A nanobody against a Pedobacter response regulator

The target was a response regulator transcription factor from Pedobacter, possibly a single domain of the protein. All structures here were modelled, and every verdict on binding is a prediction drawn from those models, with nothing measured.

Target sequence: MSEEYSTASRQPITIGYAEDDYVQLKAIVEILEENGFVVAFAVRDGAQLLRVAEQSPKQPDIYITDLKMPGLDGIHAASKIISRWPESKVMILTGETEKCYVDAAKHAGAVAYLNKPVSDKKLNLAIREVYETGKTSIGLINV

Starting nanobody (VHH) sequence: EVQLVESGGGVVQPGGSLRLSCVASRINVKDDFMAWYRQTPGNQRDWLATILFDDYTDYADSVKGRFTVSRDNAKNTVYLQMNSLRPEDTALYYCRDVMRSYWGQGTLVTVSS

Predicted complex (target, then binder):
């Protein structure tokens, strides 16, 4: 039995994910994996996101984080990630839509701000646009 | 428990100035996403100004250029300097710890001749 093992033409996009709601965390991880993304780690708060990122030998291509999390919030986490790893791409995925949150996230260096609920299609497209161009037309941060 | 206590409100003439203070306890304002809001009777609270942990500030269009948010970390206090006040600035002014959703009780500002 012989199968083609060629994946050399494209490396999968790797994602670090933080979400304090366990049910949503599992659901989003499943969606990401079904769309061909590799979830390098999935954690439940911003401090753990940073600890796992610092312990990882290679940074994920994209971070996705909730805004409001216990301990360290997503805006702090984004700021610290980008300060430590300036080439990192950080996307916010949250139910908060007030302008001050969006502006704070943009200031922290987030390249995307997606409202919950987000469709599988929109999440997939936003991730691929961010990976390819560093920005996306999807969500509330449009450049 | 976290407390935010606003002060400095009062009555002022149009074109005048006031400085509001928000003293925090049990949190450090230097580490938090702090904001000022105001509310008129029968309306929702309107966002006015934000100050982040790295001293980045942002303002609503209605107050940009007239209001300035700042903080003094040694006093654990956030300020709102309000200049060129107008009658429509009359409101109850609130300090907020945005990420924890704590609100102060507010301080009243009345702009009238």
């Amino acid at each position: 039995m012989s199968e083609e093992y060629s994946t050399a033409s494209r490396q999968p996009i790797t994602i670090g994910y933080a979400e304090d709601d366990y049910v949503q965390l599992k659901a989003i991880v499943e969606i990401l994996e079904e769309n061909g993304f590799v979830v390098a780690f999935a954690v439940r708060d911003g401090a753990q996101l940073l600890r796992v990122a610092e312990q990882s030998p290679k940074q994920p291509d994209i971070y996705i984080t909730d805004l409001k999390m216990p301990g360290l919030d997503g805006i702090h986490a984004a700021s610290k990630i980008i300060s430590r790893w300036p080439e990192s791409k950080v996307m916010i995925l949250t139910g908060e839509t007030e302008k001050c949150y969006v502006d704070a996230a943009k200031h922290a260096g987030a390249v995307a701000y997606l409202n919950k609920p987000v469709s599988d299609k929109k999440l997939n497209l936003a991730i691929r646009e961010v990976y390819e161009t560093g920005k996306t037309s999807i969500g509330l941060i449009n450049v | 428990e976290v407390q935010l206590v606003e002060s400095g409100g009062g009555v002022v003439q149009p074109g005048g100035s006031l400085r509001l203070s928000c003293v925090a306890s049990r949190i450090n304002v230097k580490d938090d996403f702090m904001a000022w809001y105001r509310q008129t009777p029968g309306n929702q609270r309107d966002w006015l100004a934000t100050i982040l942990f790295d001293d980045y500030t942002d303002y609503a269009d209605s107050v940009k250029g007239r209001f300035t948010v700042s903080r003094d970390n040694a006093k654990n206090t956030v300020y709102l300097q309000m200049n060129s006040l107008r009658p429509e600035d009359t409101a109850l002014y609130y300090c907020r710890d945005v990420m924890r959703s704590y609100w102060g009780q507010g301080t009243l500002v009345t702009v009238s001749s």

Residues are numbered sequentially along each chain, not by an antibody convention.

The starting design lay across target helices and neighbouring loops. In CDR1, the backbone of Asp31 hydrogen-bonded to target His76, and Phe33 rested against target Ile75, Cys100, Tyr101 and Ala104. In CDR2, Leu52, Asp54 and Tyr56 gathered around target His107, while Phe53 covered target Ile75, His76 and Ser79. CDR3 reached target Tyr101 and loop residues including Lys68, Asp73 and Glu98. Framework residues Tyr37 and Trp47 met target Glu98 and Cys100, respectively.

Each candidate was made from, and compared with, the best design so far, called the baseline. Replacements always refer to the binder.

1. Leu52Glu replaced a CDR2 leucine that lay against target Ala104 and His107. The predicted effect was strongly negative. No reliable binding pose emerged, plausibly because a carboxylate is costly to bury against a partly nonpolar helix surface.

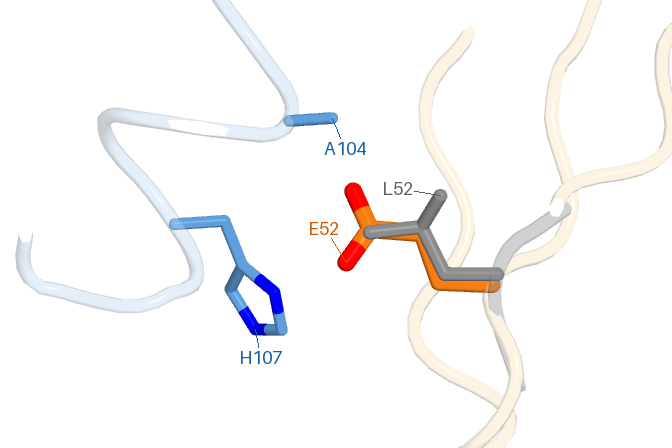
Leu52Glu beside target Ala104 and His107, with the old side chain in gray, the new one in orange and target residues in blue. Only one of the repeated predictions is pictured each time, with dashes for its possible hydrogen bonds; the text follows the consensus of the predictions, so the two can differ.

2. Asp54Gly removed a CDR2 side chain at a position that hydrogen-bonded to target His107. The modelled interface deteriorated. Gly54 made no lasting contact, and packing shifted elsewhere: binder Phe53 traded target His76 for His107, and binder Phe33 left target Cys100 and Tyr101. Both the missing bond and a more flexible loop may have contributed.

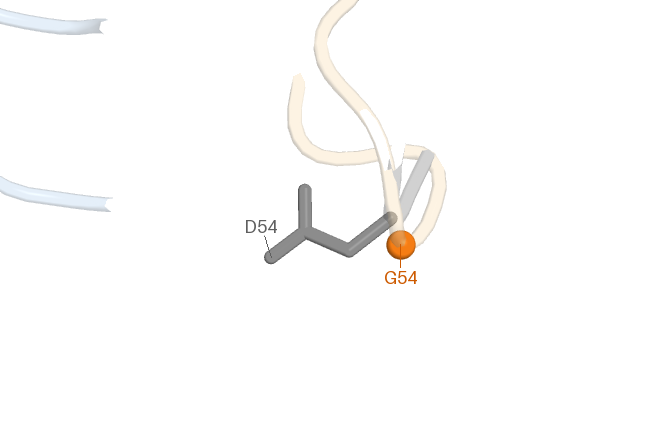
Asp54Gly, with the old binder laid onto the new pose and no target residue near enough to be drawn.

3. Thr50Ile+Tyr56Arg altered two CDR2 residues, a threonine that grazed target Cys100 and a tyrosine that leaned on target His107. The modelled interface deteriorated sharply, and the binder could not be placed with confidence. Exchanging an aromatic ring for a flexible cation may have hurt, as may extra bulk at position 50, but the two could not be separated.

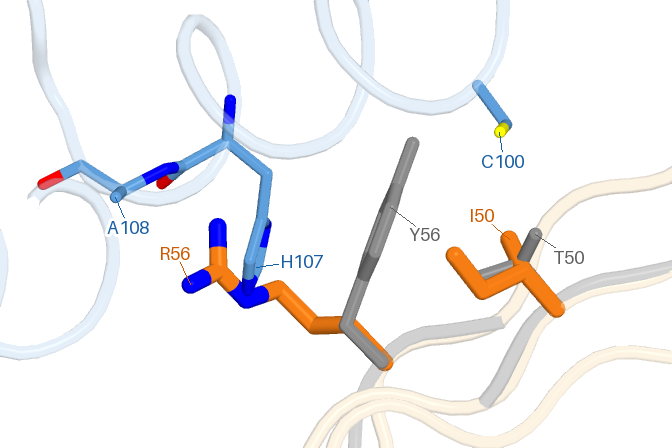
Thr50Ile+Tyr56Arg laid onto the earlier design's pose, with target Cys100, His107 and Ala108.

4. Asp58Ser replaced a CDR2 aspartate that sat close to the like charge of target Asp103. The predicted effect was large and positive, and this candidate became the baseline. Ser58 settled against Asp103, although binder Phe33 lost touch with target Ile75. The likely gain was relief of repulsion, since serine remains polar while carrying no charge.

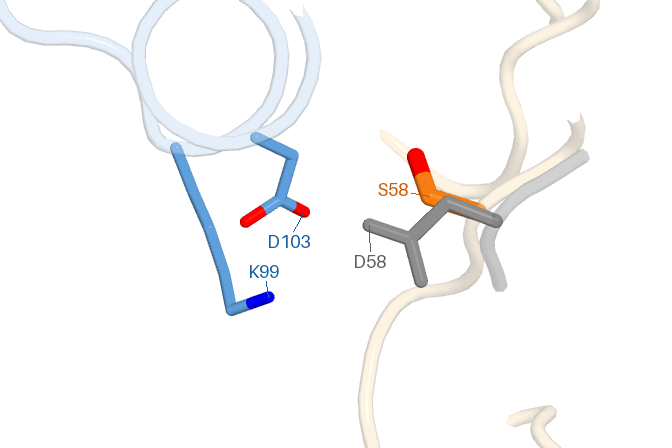
Asp58Ser with target Lys99 and Asp103.

5. Phe33Val+Arg96His changed the CDR1 ring that touched target Cys100, Tyr101 and Ala104, and a CDR3 arginine that formed a salt bridge with target Glu98 while lying near target Lys68. A strongly negative predicted effect followed. Neither new residue held a steady contact. Both were probably too short to reach the old partners, though their shares of the loss remained unknown.

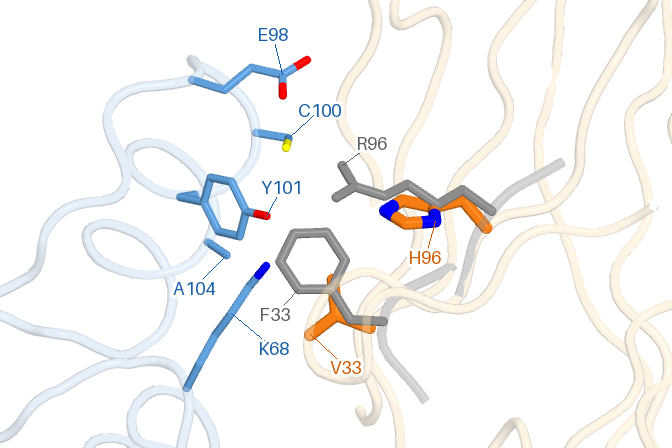
Phe33Val+Arg96His with target Lys68, Glu98, Cys100, Tyr101 and Ala104.

6. Thr50Phe+Tyr56Gln put a ring where threonine had brushed target Cys100 and removed the ring beside target His107. The modelled interface deteriorated severely, leaving no dependable pose. Phenylalanine may have crowded the interface, and glutamine may have been a poor substitute for a broad aromatic face.

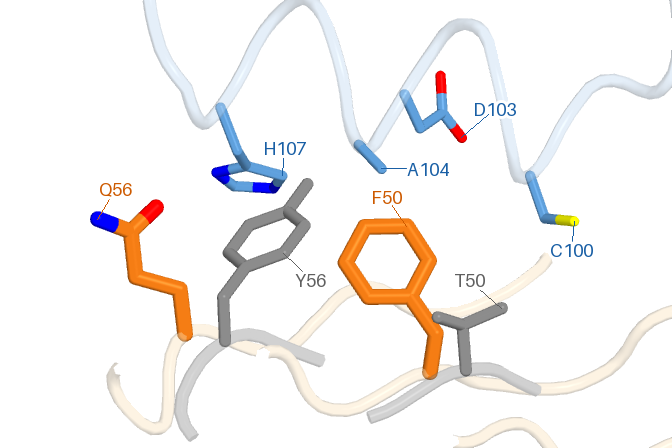
Thr50Phe+Tyr56Gln with target Cys100, Asp103, Ala104 and His107.

7. Phe33Tyr+Thr50Tyr added a hydroxyl to the ring on target Cys100, Tyr101 and Ala104, and enlarged the threonine at the edge of Cys100. The predicted effect was strongly negative. The model found no convincing arrangement, perhaps because two tyrosines could not fit around the same patch. Position 50 had again changed alongside another, so its own role stayed uncertain.

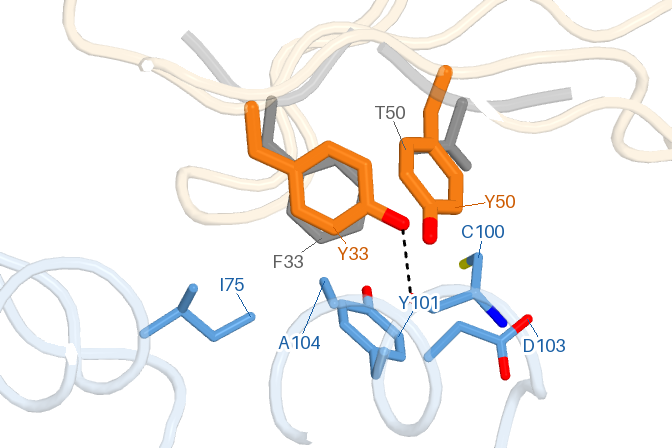
Phe33Tyr+Thr50Tyr with target Ile75, Cys100, Tyr101, Asp103 and Ala104.

8. Asp54Val replaced the aspartate that, in this baseline, both touched target His107 and hydrogen-bonded to it. The modelled interface deteriorated greatly, and no pose could be trusted. Valine has bulk but, like glycine, no side-chain hydrogen-bonding group. Together the two results suggested that a polar partner for the histidine mattered, although either replacement could also have disturbed the loop's shape.

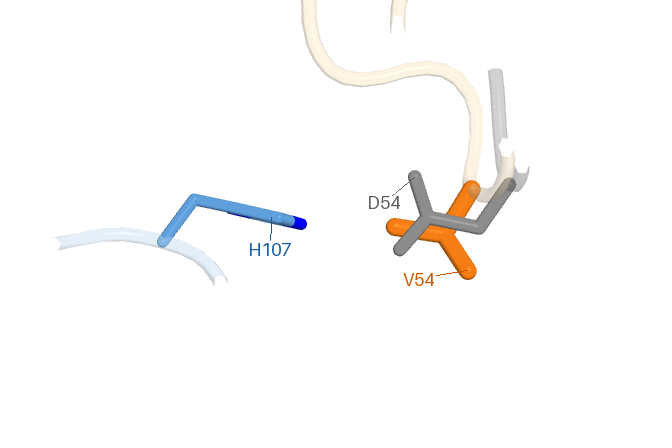
Asp54Val beside target His107.

9. Met99Leu exchanged a CDR3 methionine that spanned target Leu67, Asp73, Ile75 and Tyr101. The predicted effect was negative. Leu99 retained only Asp73 and Tyr101. Although both residues are hydrophobic, the shorter, branched leucine apparently could not follow this surface as the flexible methionine did.

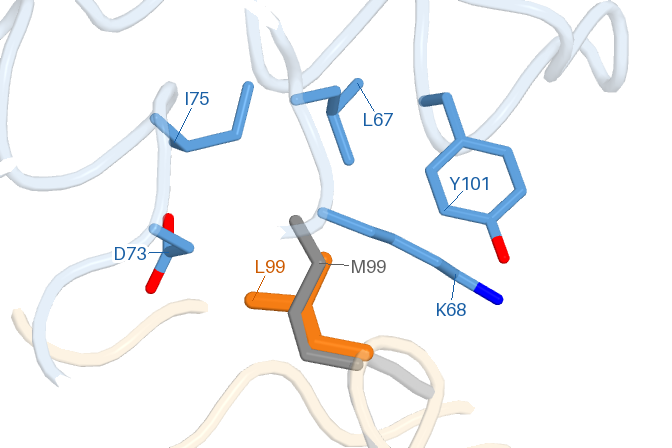
Met99Leu with target Leu67, Lys68, Asp73, Ile75 and Tyr101.

10. Phe33Tyr, now alone, modified the ring lying on target Cys100, Tyr101 and Ala104. The modelled interface deteriorated sharply. Tyr33 instead met target Ile75 and His76 and hydrogen-bonded to target Asp73, while binder Phe53 and Met99 both lost Ile75. Accommodating the hydroxyl seemingly cost more in surrounding packing than the new bond returned.

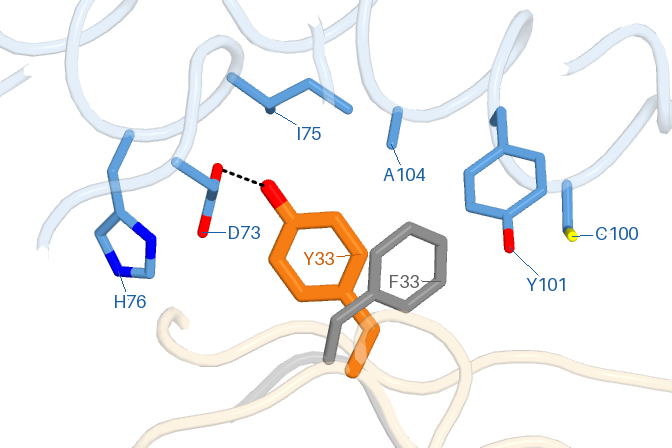
Phe33Tyr with target Asp73, Ile75, His76, Cys100, Tyr101 and Ala104.

11. Phe53Trp+Val98Leu enlarged the CDR2 ring over target Ile75, His76 and Ser79, and the CDR3 valine against target Tyr101. The modelled interface improved, and both replacements joined the baseline. Trp53 kept the same partners. Leu98 touched target Cys100 as well as Tyr101 and made backbone hydrogen bonds to target Lys68 and Tyr101. Binder Phe33 moved from target Cys100 and Tyr101 to Asp73, Ile75 and His76, and binder Met99 lost Ile75. Fuller packing and a better-seated CDR3 backbone were plausible causes, but neither replacement could be credited alone.

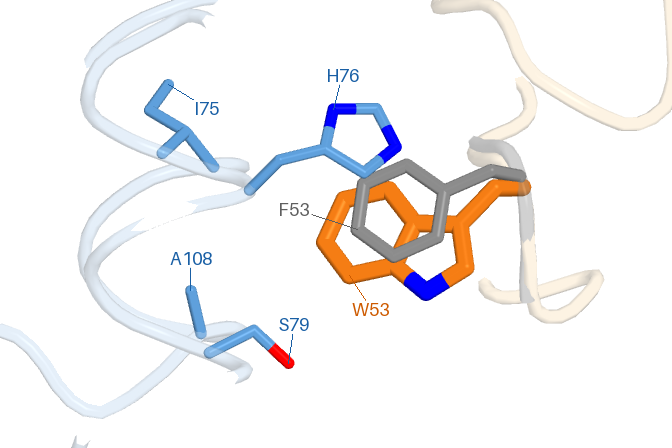
Phe53Trp with target Ile75, His76, Ser79 and Ala108.

12. Met99Leu was made again, in a baseline where the methionine touched target Leu67, Asp73 and Tyr101. This time the predicted effect was about neutral, and Met99 stayed. Leu99 contacted only Asp73, binder Phe33 left that residue, and binder Asp31 lost its bond to target His76. Methionine may have mattered less once it no longer reached target Ile75, but the contacts did not explain why these further losses were tolerated.

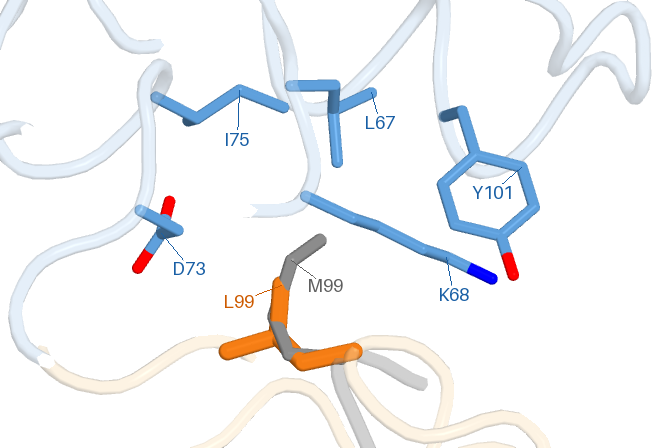
Met99Leu among target Leu67, Lys68, Asp73, Ile75 and Tyr101.

13. Asp31Pro+Met99Ser changed the CDR1 residue whose backbone bonded to target His76, and the methionine on target Leu67, Asp73 and Tyr101. The modelled interface held roughly level, and neither replacement was kept. Pro31 had no stable contact, whereas Ser99 hydrogen-bonded to Asp73. Binder Phe33 regained target Tyr101, and binder Leu98 lost its bond to target Lys68. Gains and losses may have cancelled.

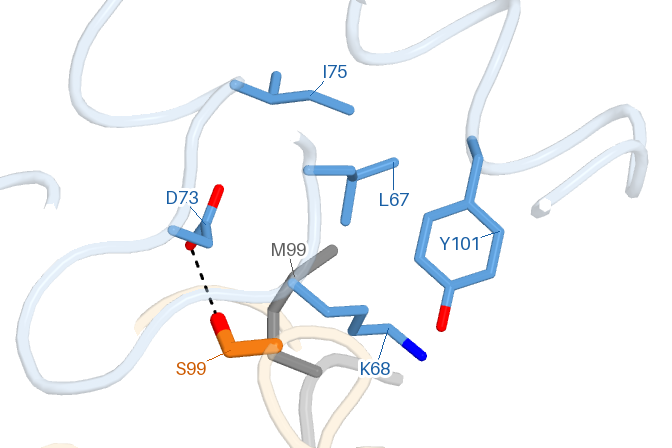
Met99Ser with target Leu67, Lys68, Asp73, Ile75 and Tyr101.

14. Tyr56Ser+Ser101Glu replaced the ring against target His107 and a CDR3 serine hydrogen-bonded to target Lys68. The predicted effect was strongly negative. Yet Ser56 touched and hydrogen-bonded to His107, and Glu101 formed a salt bridge with Lys68, while binder Phe33 lost target Asp73. The missing aromatic surface may have outweighed the new polar contacts, though the pairing left this unproven.

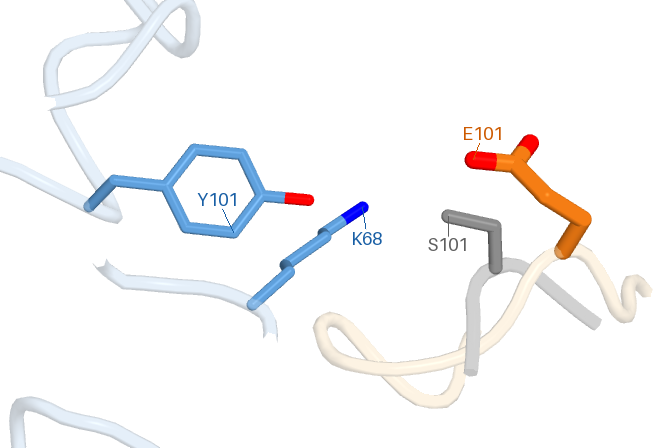
Ser101Glu with target Lys68 and Tyr101.

15. Tyr56Val changed only the tyrosine resting on target His107. The modelled interface deteriorated greatly. Val56 still touched the histidine, and binder Phe33 again lost target Asp73. Mere contact at position 56 therefore seemed insufficient: a flat aromatic ring probably suited the imidazole better than a small aliphatic group did.

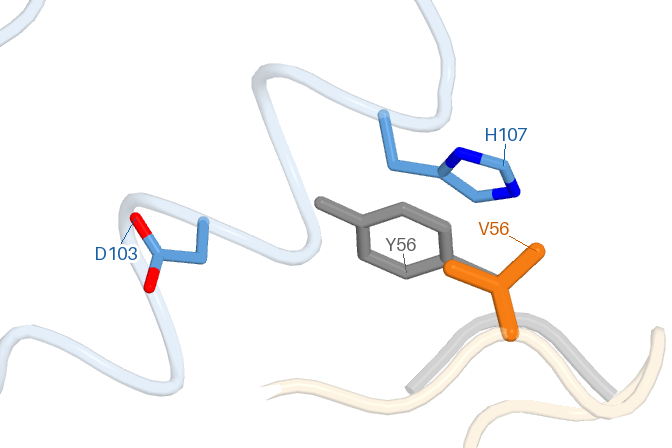
Tyr56Val with target Asp103 and His107.

16. Trp53Asn substituted a small amide for the indole covering target Ile75, His76 and Ser79. The predicted effect was negative. Asn53 only skimmed His76, binder Phe33 left target Asp73, and binder Leu98 lost its bond to target Lys68. New hydrogen bonds from binder Ser58 to target Asp103 and binder Arg96 to target Tyr101 apparently could not repay the lost packing.

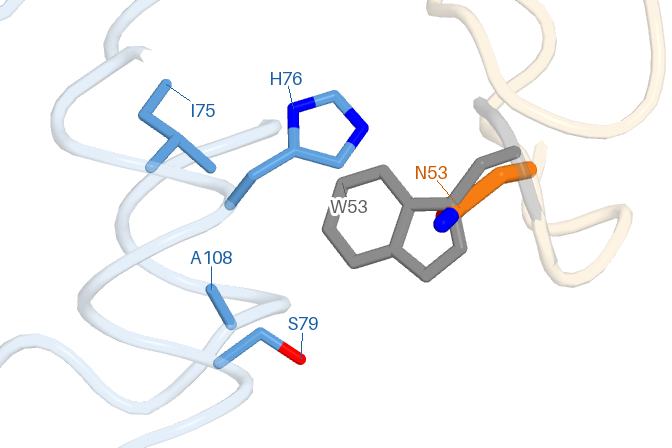
Trp53Asn with target Ile75, His76, Ser79 and Ala108.

17. Phe33Gln+Met99Arg replaced two hydrophobic residues, the first touching target Asp73, Ile75, His76 and Ala104, the second target Leu67, Asp73 and Tyr101. The modelled interface deteriorated severely. Gln33 hydrogen-bonded to Asp73, and Arg99 touched Asp73 and bonded to the backbone of target Gly71. Their former nonpolar partners were gone, as were the backbone bonds from binder Asp31 to target His76 and binder Leu98 to target Lys68. The pair was probably too polar for this patch.

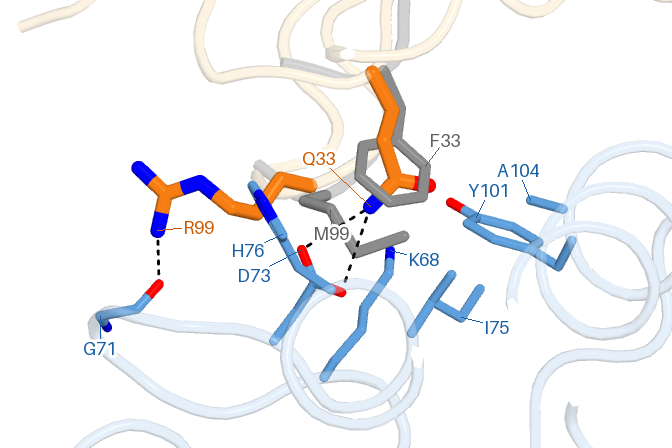
Phe33Gln+Met99Arg with target Lys68, Gly71, Asp73, Ile75, His76, Tyr101 and Ala104.

18. Phe33Leu+Ser101Asp changed the ring on target Asp73, Ile75, His76 and Ala104, and the serine bonded to target Lys68. The predicted effect was positive, and both were carried forward. Leu33 touched only Ile75, binder Asp101 formed a salt bridge with Lys68, and binder Met99 also came against that lysine. The charge pair may have helped while leucine preserved enough nonpolar contact, but neither replacement was tested alone.

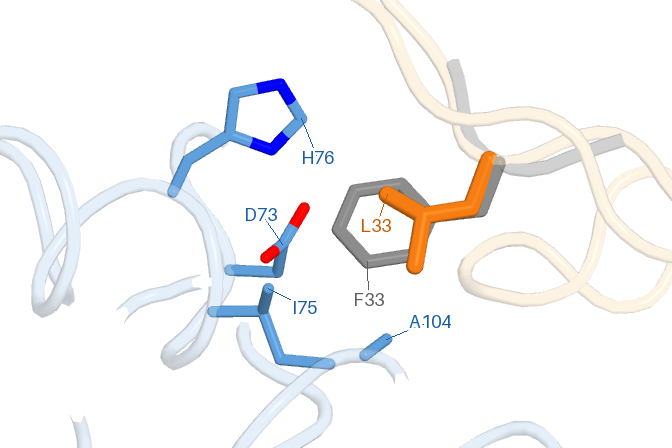
Phe33Leu with target Asp73, Ile75, His76 and Ala104.

Candidate 18 was the best design overall. It carried Phe33Leu+Phe53Trp+Asp58Ser+Val98Leu+Ser101Asp, and its interface was modelled with confidence and greatly improved over the start.

Final sequence: EVQLVESGGGVVQPGGSLRLSCVASRINVKDDLMAWYRQTPGNQRDWLATILWDDYTSYADSVKGRFTVSRDNAKNTVYLQMNSLRPEDTALYYCRDLMRDYWGQGTLVTVSS

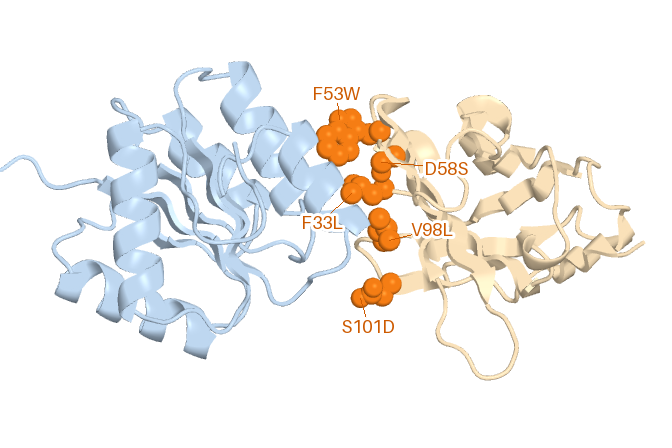
The whole final complex, with the target in pale blue, the binder in pale orange and side chains that differ from the start as orange spheres.

For this target, the predictions favoured a binder that surrounded His107 with a hydrophobic Leu52, a hydrogen-bonding Asp54 and an aromatic Tyr56. They preferred a large ring at binder position 53 over target Ile75, His76 and Ser79, and a nonpolar phenylalanine or leucine at 33. Leucine at binder position 98, introduced together with Trp53, fitted against target Cys100 and Tyr101. Methionine gave the widest reach at binder position 99, though that position became more tolerant as its surroundings changed.

The predictions also favoured attention to the target's charges. The clearest single gain came from a small neutral residue at binder position 58, opposite target Asp103. The best design further paired binder Arg96 with target Glu98 and binder Asp101 with target Lys68, although neither pair's contribution was isolated. The models argued against acids at binder positions 52 and 58, glycine or valine at 54, tyrosine at 33, loss of the rings at 53 and 56 and, less certainly, added bulk at 50. New hydrogen bonds seldom made up for lost packing.